User: An arginine on one of the target's helices presents both its charge and its backbone to this antibody Fv. The target is an AlpA family transcriptional regulator from Bradyrhizobium.

Target sequence: MSEVLYLKSAQVRARYGGASDMWIVRRMRDDGFPEPVYFGAQRFWRERDLVTWEKQQIKSPKERPARDMRRVRAAKKVVRA

Starting antibody: VH: QVQLQESGPGLVAPSQSLSITCTVSGFDLDLFFVNWVRQPPGKGLEWLGMIRGSGSITYNSALKSRLSISKDNSKSQVFLKMNSLHTDDTARYYCARADPRNMKYWGQGTTVTVSS VL: DIVLTQSPASLSASVGETVTITCRASGNINNNLAWYQQKQGKSPQLLVYYADELEDGVPSRFSGSGSGTQYSLKINSLQPDDFGSYYCQHTLSPFTFGGGTKLEIK

Computed backbone of the complex, before any changes:
Amino acid sequence: MSEVLYLKSAQVRARYGGASDMWIVRRMRDDGFPEPVYFGAQRFWRERDLVTWEKQQIKSPKERPARDMRRVRAAKKVVRA
Amino acid sequence: QVQLQESGPGLVAPSQSLSITCTVSGFDLDLFFVNWVRQPPGKGLEWLGMIRGSGSITYNSALKSRLSISKDNSKSQVFLKMNSLHTDDTARYYCARADPRNMKYWGQGTTVTVSS
Amino acid sequence: DIVLTQSPASLSASVGETVTITCRASGNINNNLAWYQQKQGKSPQLLVYYADELEDGVPSRFSGSGSGTQYSLKINSLQPDDFGSYYCQHTLSPFTFGGGTKLEIK
């Protein structure tokens, strides 16, 4: 039986280089980022769902655009502009 | 509770257009992908396309010239339009929500018959 | 576009048997493969995602395996409720389904 680890929003944002809440919203809108689970009013993510999502973002060389390094750098930016 | 329900015309003549509406509840169309899938009688599943939370769309390459997917977030509805119908387009049409990329939630489907 | 070749197209088996259905991709899909079950007259239901992850609520007698271009769904100890059609699907856009496998009672 594997242990279920839940991460709150601050931990998820830190996992992705200090990303914003809006970054999470954008990943859901375009990249299928996992839906949170609610305990009360607070959002949590299962770590295994994040791990699965991360594996799905690692594309073969055939699928990866030559300029995709801008997306990696953009994922580290504070999204307020 | 996530729910999807398709409604369509039932019977359509060849060369005409098909329009199907997927009405959703229990989730925000702004945040999730909705896929369209069809299944001809006695045959397998065929993916038609998807619309992302952002509104960007990917279509089945072989059918792209005849397909149009759109949505109205305020009505919780996703639309499929297919032009230039043939009898081979007779099928049960489904909408399904991805989570994250797998079609976990499906509607019951609606049957469309293309016949003169 | 990546083509999925699913085999066999149909399969007869008895309750209690173990069966294996295969799905071959025309290019490496990096475990981005799902398996669905469809019972006659019903919508498809997700069984397995990311090649070997079992969807919540699916019995443990179902298991997925494979990597690269070769994937399998195994059903141990078949139950009456397991008869129907099975489809693989890759989840690299644009998505494609395999041709399906009809599993019938012998």

How do they meet?

Model: Heavy-chain loops cover that arginine, Arg29, and the target's stretch from Met28 to Glu35. The light chain reaches target Arg46, Arg48 and the helix bearing Thr52. Numbering is sequential along each chain. All structures and outcomes here are computational estimates, with nothing measured. Each round is compared with the parent, the best design so far.

User: What does heavy-chain F32V with light-chain D56Q do?

Model: The pair underperforms in silico and is dropped. In the parent, Phe32 rests against target Met28 and Glu35, while Asp56 forms salt bridges with target Arg46 and Arg48. Valine is smaller and glutamine uncharged, so either could be responsible. The variant has no reliable pose.

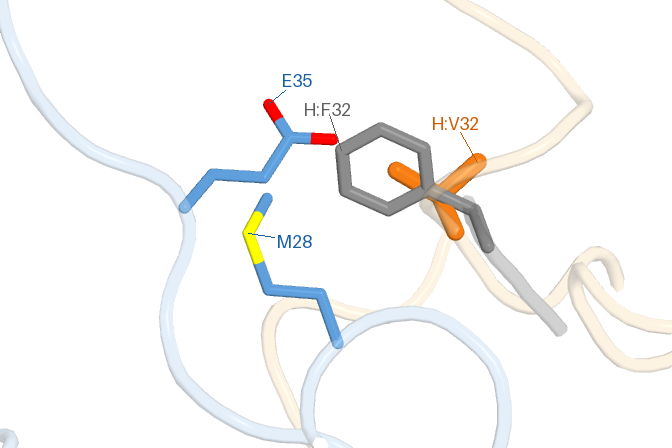
Heavy-chain F32V beside target Met28 and Glu35, with the old side chain gray, the new orange and target residues blue. Dashes in these pictures mark polar contacts in a single prediction; the description keeps to bonds found in a majority of the models.

User: And heavy-chain D30T?

Model: Predicted affinity is lower, so the parent stays. The antibody's Asp30 makes a salt bridge and a backbone hydrogen bond with target Arg29. Threonine cannot supply the charge, a plausible cause, though its placement is uncertain.

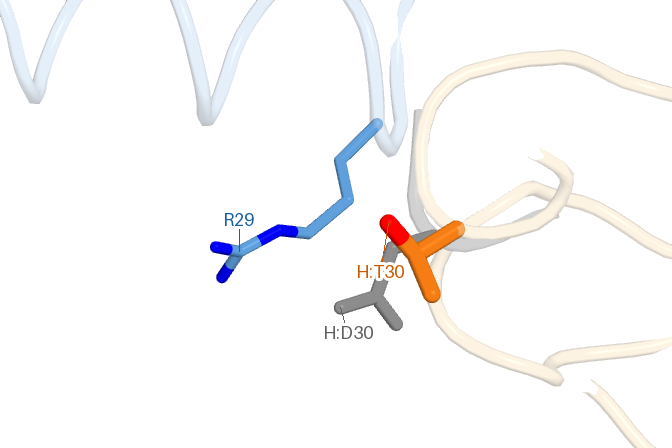
Heavy-chain D30T near target Arg29.

User: What about heavy-chain S56K?

Model: It is predicted to improve binding and joins the parent. Lysine, like serine, only grazes target Asp30, but heavy-chain Arg52 gains a hydrogen bond to that residue's backbone. Extra positive charge may suit this acidic patch.

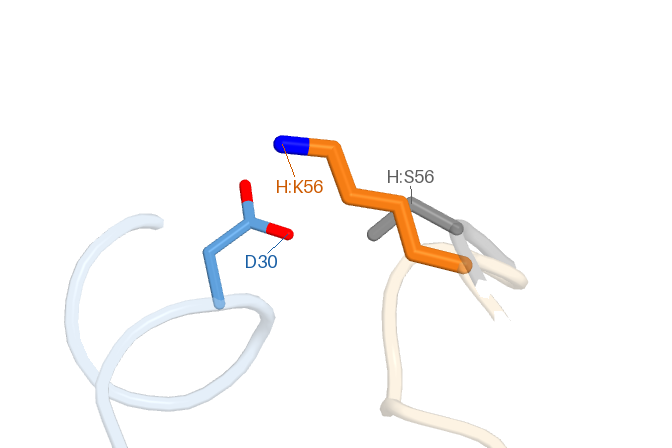
Heavy-chain S56K near target Asp30.

User: Heavy-chain D30A with light-chain D56N?

Model: This is predicted to impair binding and is discarded. Both mutations neutralize aspartates that pair with target arginines: Arg29 for the heavy chain, Arg46 and Arg48 for the light. No dependable pose emerges, and their effects cannot be separated.

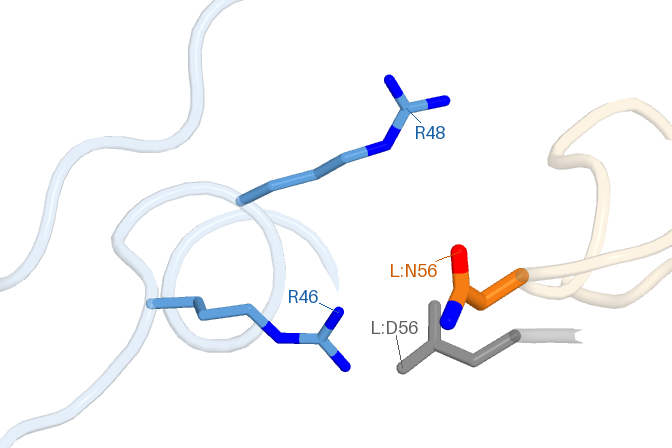
Light-chain D56N near target Arg46 and Arg48.

User: How about heavy-chain F33V and light-chain D56Q?

Model: Predicted affinity is far lower, and neither is kept. Phe33 lies across target Arg29, Asp30 and Asp31, a span valine probably cannot cover. The light chain also gives up its charge opposite the arginines, and the binding geometry is unresolved.

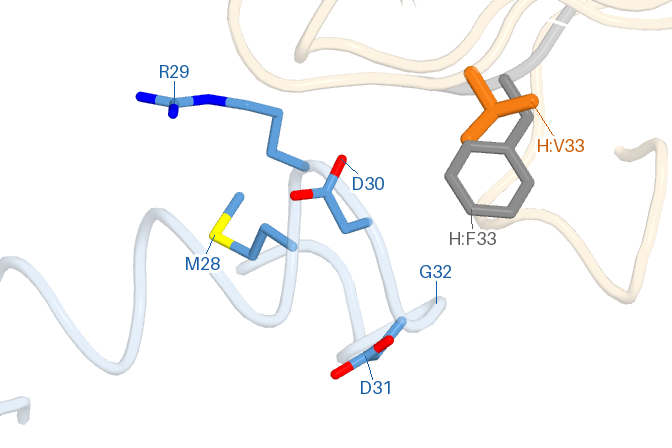
Heavy-chain F33V against target Met28 through Gly32.

User: Suppose heavy-chain R52W/R97E comes with light-chain Y50R.

Model: The combination is predicted to be severely damaging, leaving the parent unchanged. Arg52 normally hydrogen-bonds to target Asp30, Arg97 pairs with target Glu35, and Tyr50 leans on target Thr52, Lys55 and Gln56. Glutamate near Glu35 and arginine near Lys55 could both be repelled, but there is no trustworthy pose to check.

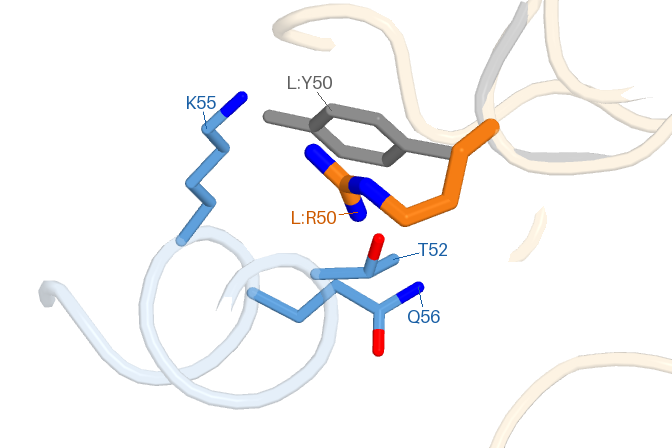
Light-chain Y50R overlaid on the parent's pose, by target Thr52, Lys55 and Gln56.

User: What happens with heavy-chain L31N/P100L?

Model: It is predicted to be tolerated, with no real gain, so the parent stands. Proline at 100 touches target Gly32, whereas leucine reaches Pro34, Asp49 and Trp53 and makes a backbone hydrogen bond with Gln56. Asn31, however, loses leucine's packing on target Met28. New hydrogen bonds to target Glu35 and Asp49 appear, while a salt bridge and a backbone bond to Arg29 vanish. Gains and losses may cancel.

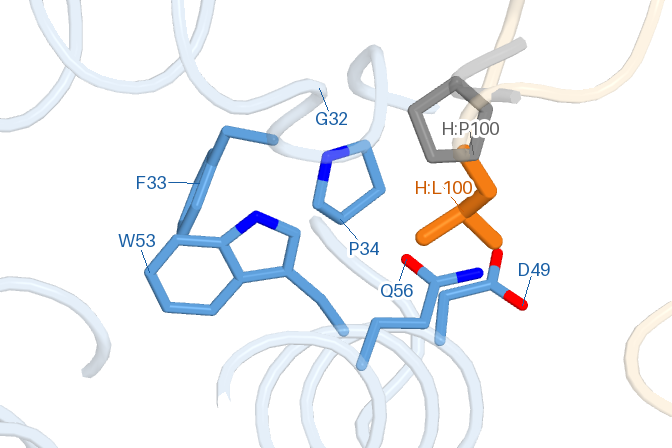
Heavy-chain P100L among target Gly32, Pro34, Asp49, Trp53 and Gln56.

User: Heavy-chain L31Y/R52G plus light-chain Y50F?

Model: This set underperforms badly in silico and is set aside. It enlarges the side chain on target Met28, deletes the one bonding to target Asp30, and removes a hydroxyl from the ring by target Lys55. Without a credible pose, no single cause stands out.

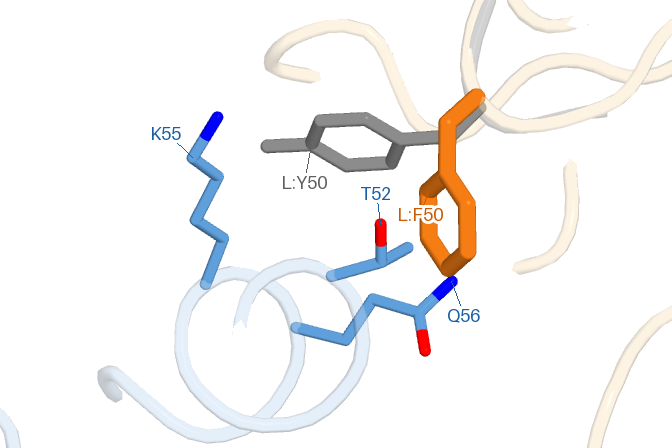
Light-chain Y50F overlaid on the parent's pose, by target Thr52, Lys55 and Gln56.

User: And heavy-chain G53Y/K56R with light-chain D56E?

Model: Predicted affinity falls sharply, so the parent remains. Gly53 bonds backbone to backbone with target Arg29, where tyrosine may not fit. The other mutations preserve charge but alter reach, near target Asp30 and near Arg46 and Arg48. The complex is too uncertain to apportion blame.

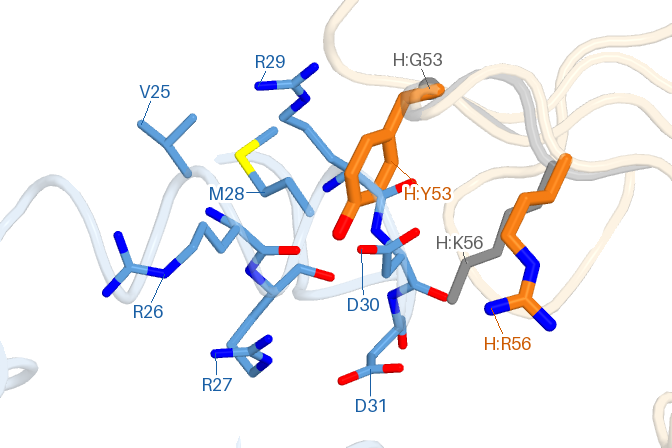
Heavy-chain G53Y/K56R overlaid on the parent's pose, by target Val25 through Asp31.

User: What does heavy-chain G53D do alone?

Model: It is predicted to impair binding greatly and is not kept. Although aspartate might seem a partner for target Arg29, no convincing pose forms. As with tyrosine, a side chain here may obstruct the close backbone approach that glycine allows.

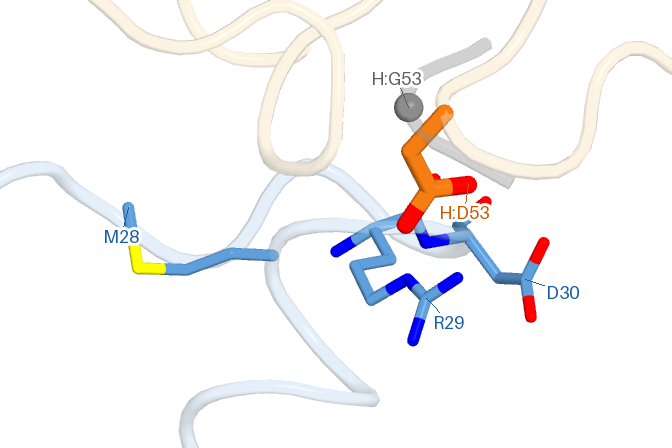
Heavy-chain G53D overlaid on the parent's pose, by target Met28, Arg29 and Asp30.

User: Light-chain L92Y?

Model: It outperforms the parent in silico and is carried forward. Leucine has no consistent contact, while tyrosine brushes target Lys59, Ser60 and Glu63. A longer side chain with a polar tip may suit that edge, though such faint contacts explain little.

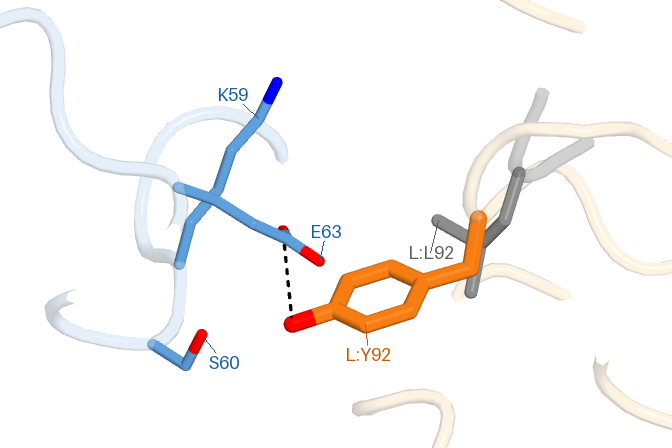
Light-chain L92Y near target Lys59, Ser60 and Glu63.

User: How does heavy-chain F32Y fare?

Model: It is predicted to be damaging, so phenylalanine stays. The ring still meets target Met28 and Glu35, but heavy-chain Leu31 loses its hold on Met28. The added hydroxyl may unsettle the loop.

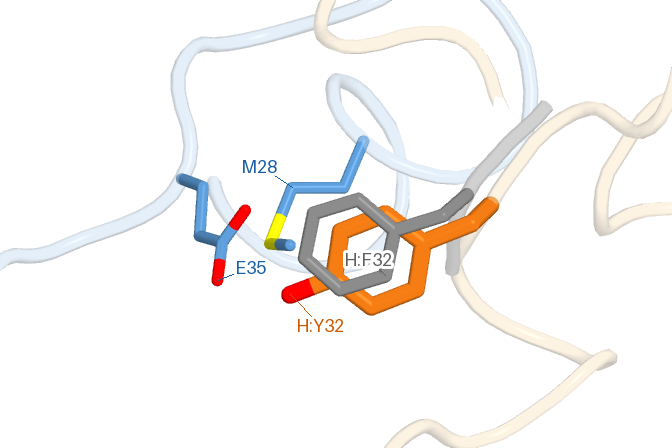
Heavy-chain F32Y beside target Met28 and Glu35.

User: And heavy-chain R101L?

Model: Predicted affinity is lower, and the parent is retained. Arginine sits near the like-charged target Lys59, whereas leucine nestles against target Gln56 and Ile58. Heavy-chain Phe33 also reaches Ile58, and light-chain Asn32 bonds to the backbone of target Gln57. These apparently helpful changes do not explain the result.

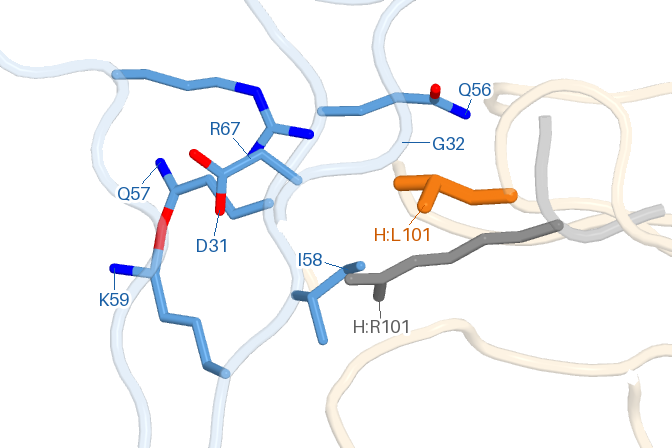
Heavy-chain R101L near target Gln56, Gln57, Ile58 and Lys59.

User: What about heavy-chain S54G with light-chain Y49H?

Model: The pair underperforms in silico and is left behind. Gly54 keeps the backbone bond to target Arg29 but lacks serine's hydrogen bond to target Asp30. His49 loses tyrosine's contact with target Thr52, which light-chain Glu53 picks up. Heavy-chain Phe33 also slips off Arg29. Either mutation could contribute.

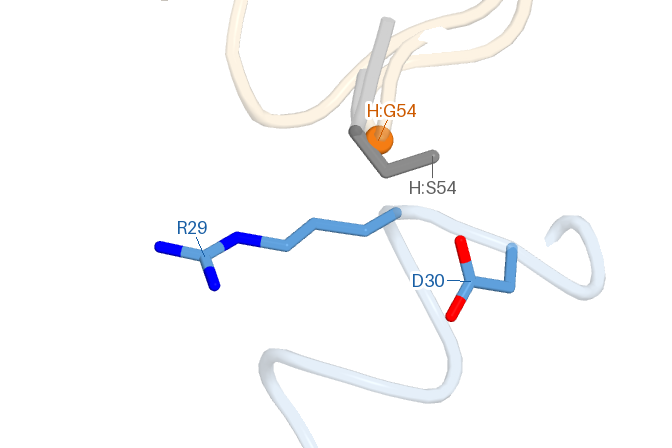
Heavy-chain S54G near target Arg29 and Asp30.

User: Heavy-chain P100L/R101L?

Model: Together they are predicted to be advantageous, and both enter the parent. Leu100 keeps the backbone bond to target Gln56 that proline makes in this parent, and adds packing against Pro34, Asp49, Thr52 and Trp53. Leu101 only skims target Gly32 and Gln56 but removes the charge near Lys59, while heavy-chain Phe33 loses contact with Arg29. Since R101L alone underperforms, Leu100 appears to make the difference, probably by covering a partly hydrophobic surface.

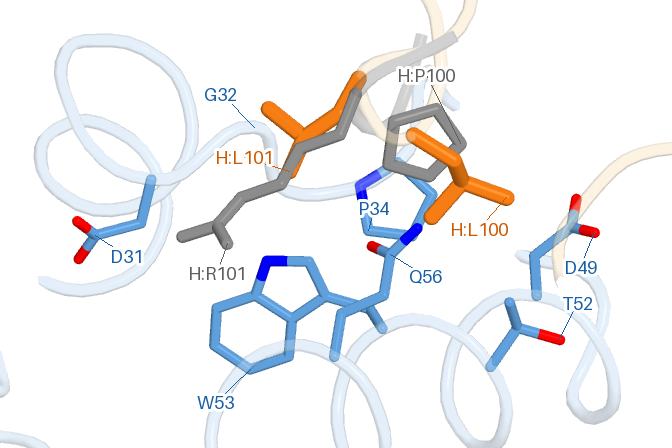
Heavy-chain P100L/R101L among target Gly32, Pro34, Asp49, Thr52, Trp53 and Gln56.

User: And heavy-chain D30T/R52K/M103P?

Model: Predicted affinity is higher, and all three are kept. In this parent the antibody's Asp30 is only marginally in touch with target Arg29, as is its replacement, perhaps why threonine is now acceptable. Lys52 preserves arginine's packing and hydrogen bond with target Asp30. Neither methionine nor proline at 103 steadily contacts the target, but heavy-chain Leu101 settles onto target Gln56. No mutation can be credited individually.

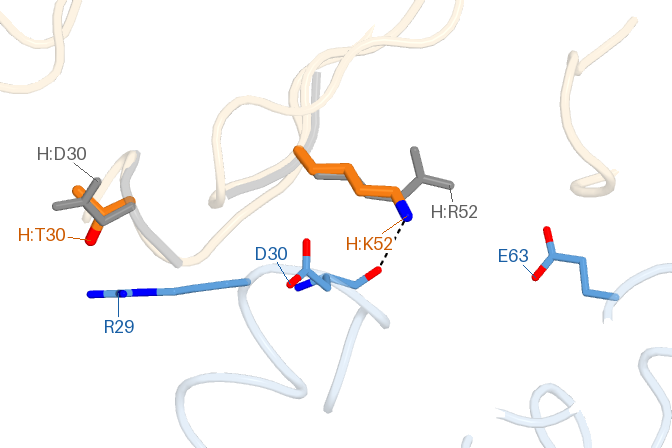
Heavy-chain D30T/R52K near target Arg29 and Asp30.

User: Which design is best overall?

Model: The one carrying heavy-chain D30T/R52K/S56K/P100L/R101L/M103P and light-chain L92Y. It far outperforms the start in silico, with a confidently modelled interface.

Final antibody: VH: QVQLQESGPGLVAPSQSLSITCTVSGFDLTLFFVNWVRQPPGKGLEWLGMIKGSGKITYNSALKSRLSISKDNSKSQVFLKMNSLHTDDTARYYCARADLLNPKYWGQGTTVTVSS VL: DIVLTQSPASLSASVGETVTITCRASGNINNNLAWYQQKQGKSPQLLVYYADELEDGVPSRFSGSGSGTQYSLKINSLQPDDFGSYYCQHTYSPFTFGGGTKLEIK

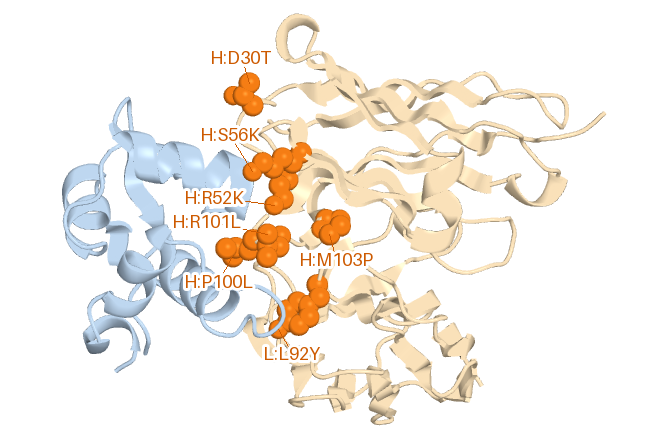
The whole final complex, target pale blue and antibody pale orange, with side chains that differ from the start as orange spheres.

User: So what does this target want?

Model: The predictions favor a close backbone fit to target Arg29 through heavy-chain Gly53 and Ser54, with positive partners for the target's acids: heavy-chain Lys52 and Lys56 at Asp30, the latter now a salt bridge, and Arg97 at Glu35. They favor hydrophobic cover from heavy-chain Leu31 and Phe32 on target Met28, Phe33 over Asp30 to Gly32, and Leu100, paired with Leu101, on Pro34 and Trp53.

On the light chain, the favored design keeps aromatic Tyr49 and Tyr50 along the target's Thr52 helix and acidic Asp56 opposite Arg46 and Arg48, although these are never varied alone. Tyr92 sits at the edge.

In the heavy chain, the predictions argue against a side chain at 53, a hydroxyl on Phe32, Leu101 without Leu100, and neutralizing Asp30 while it still bridges to target Arg29.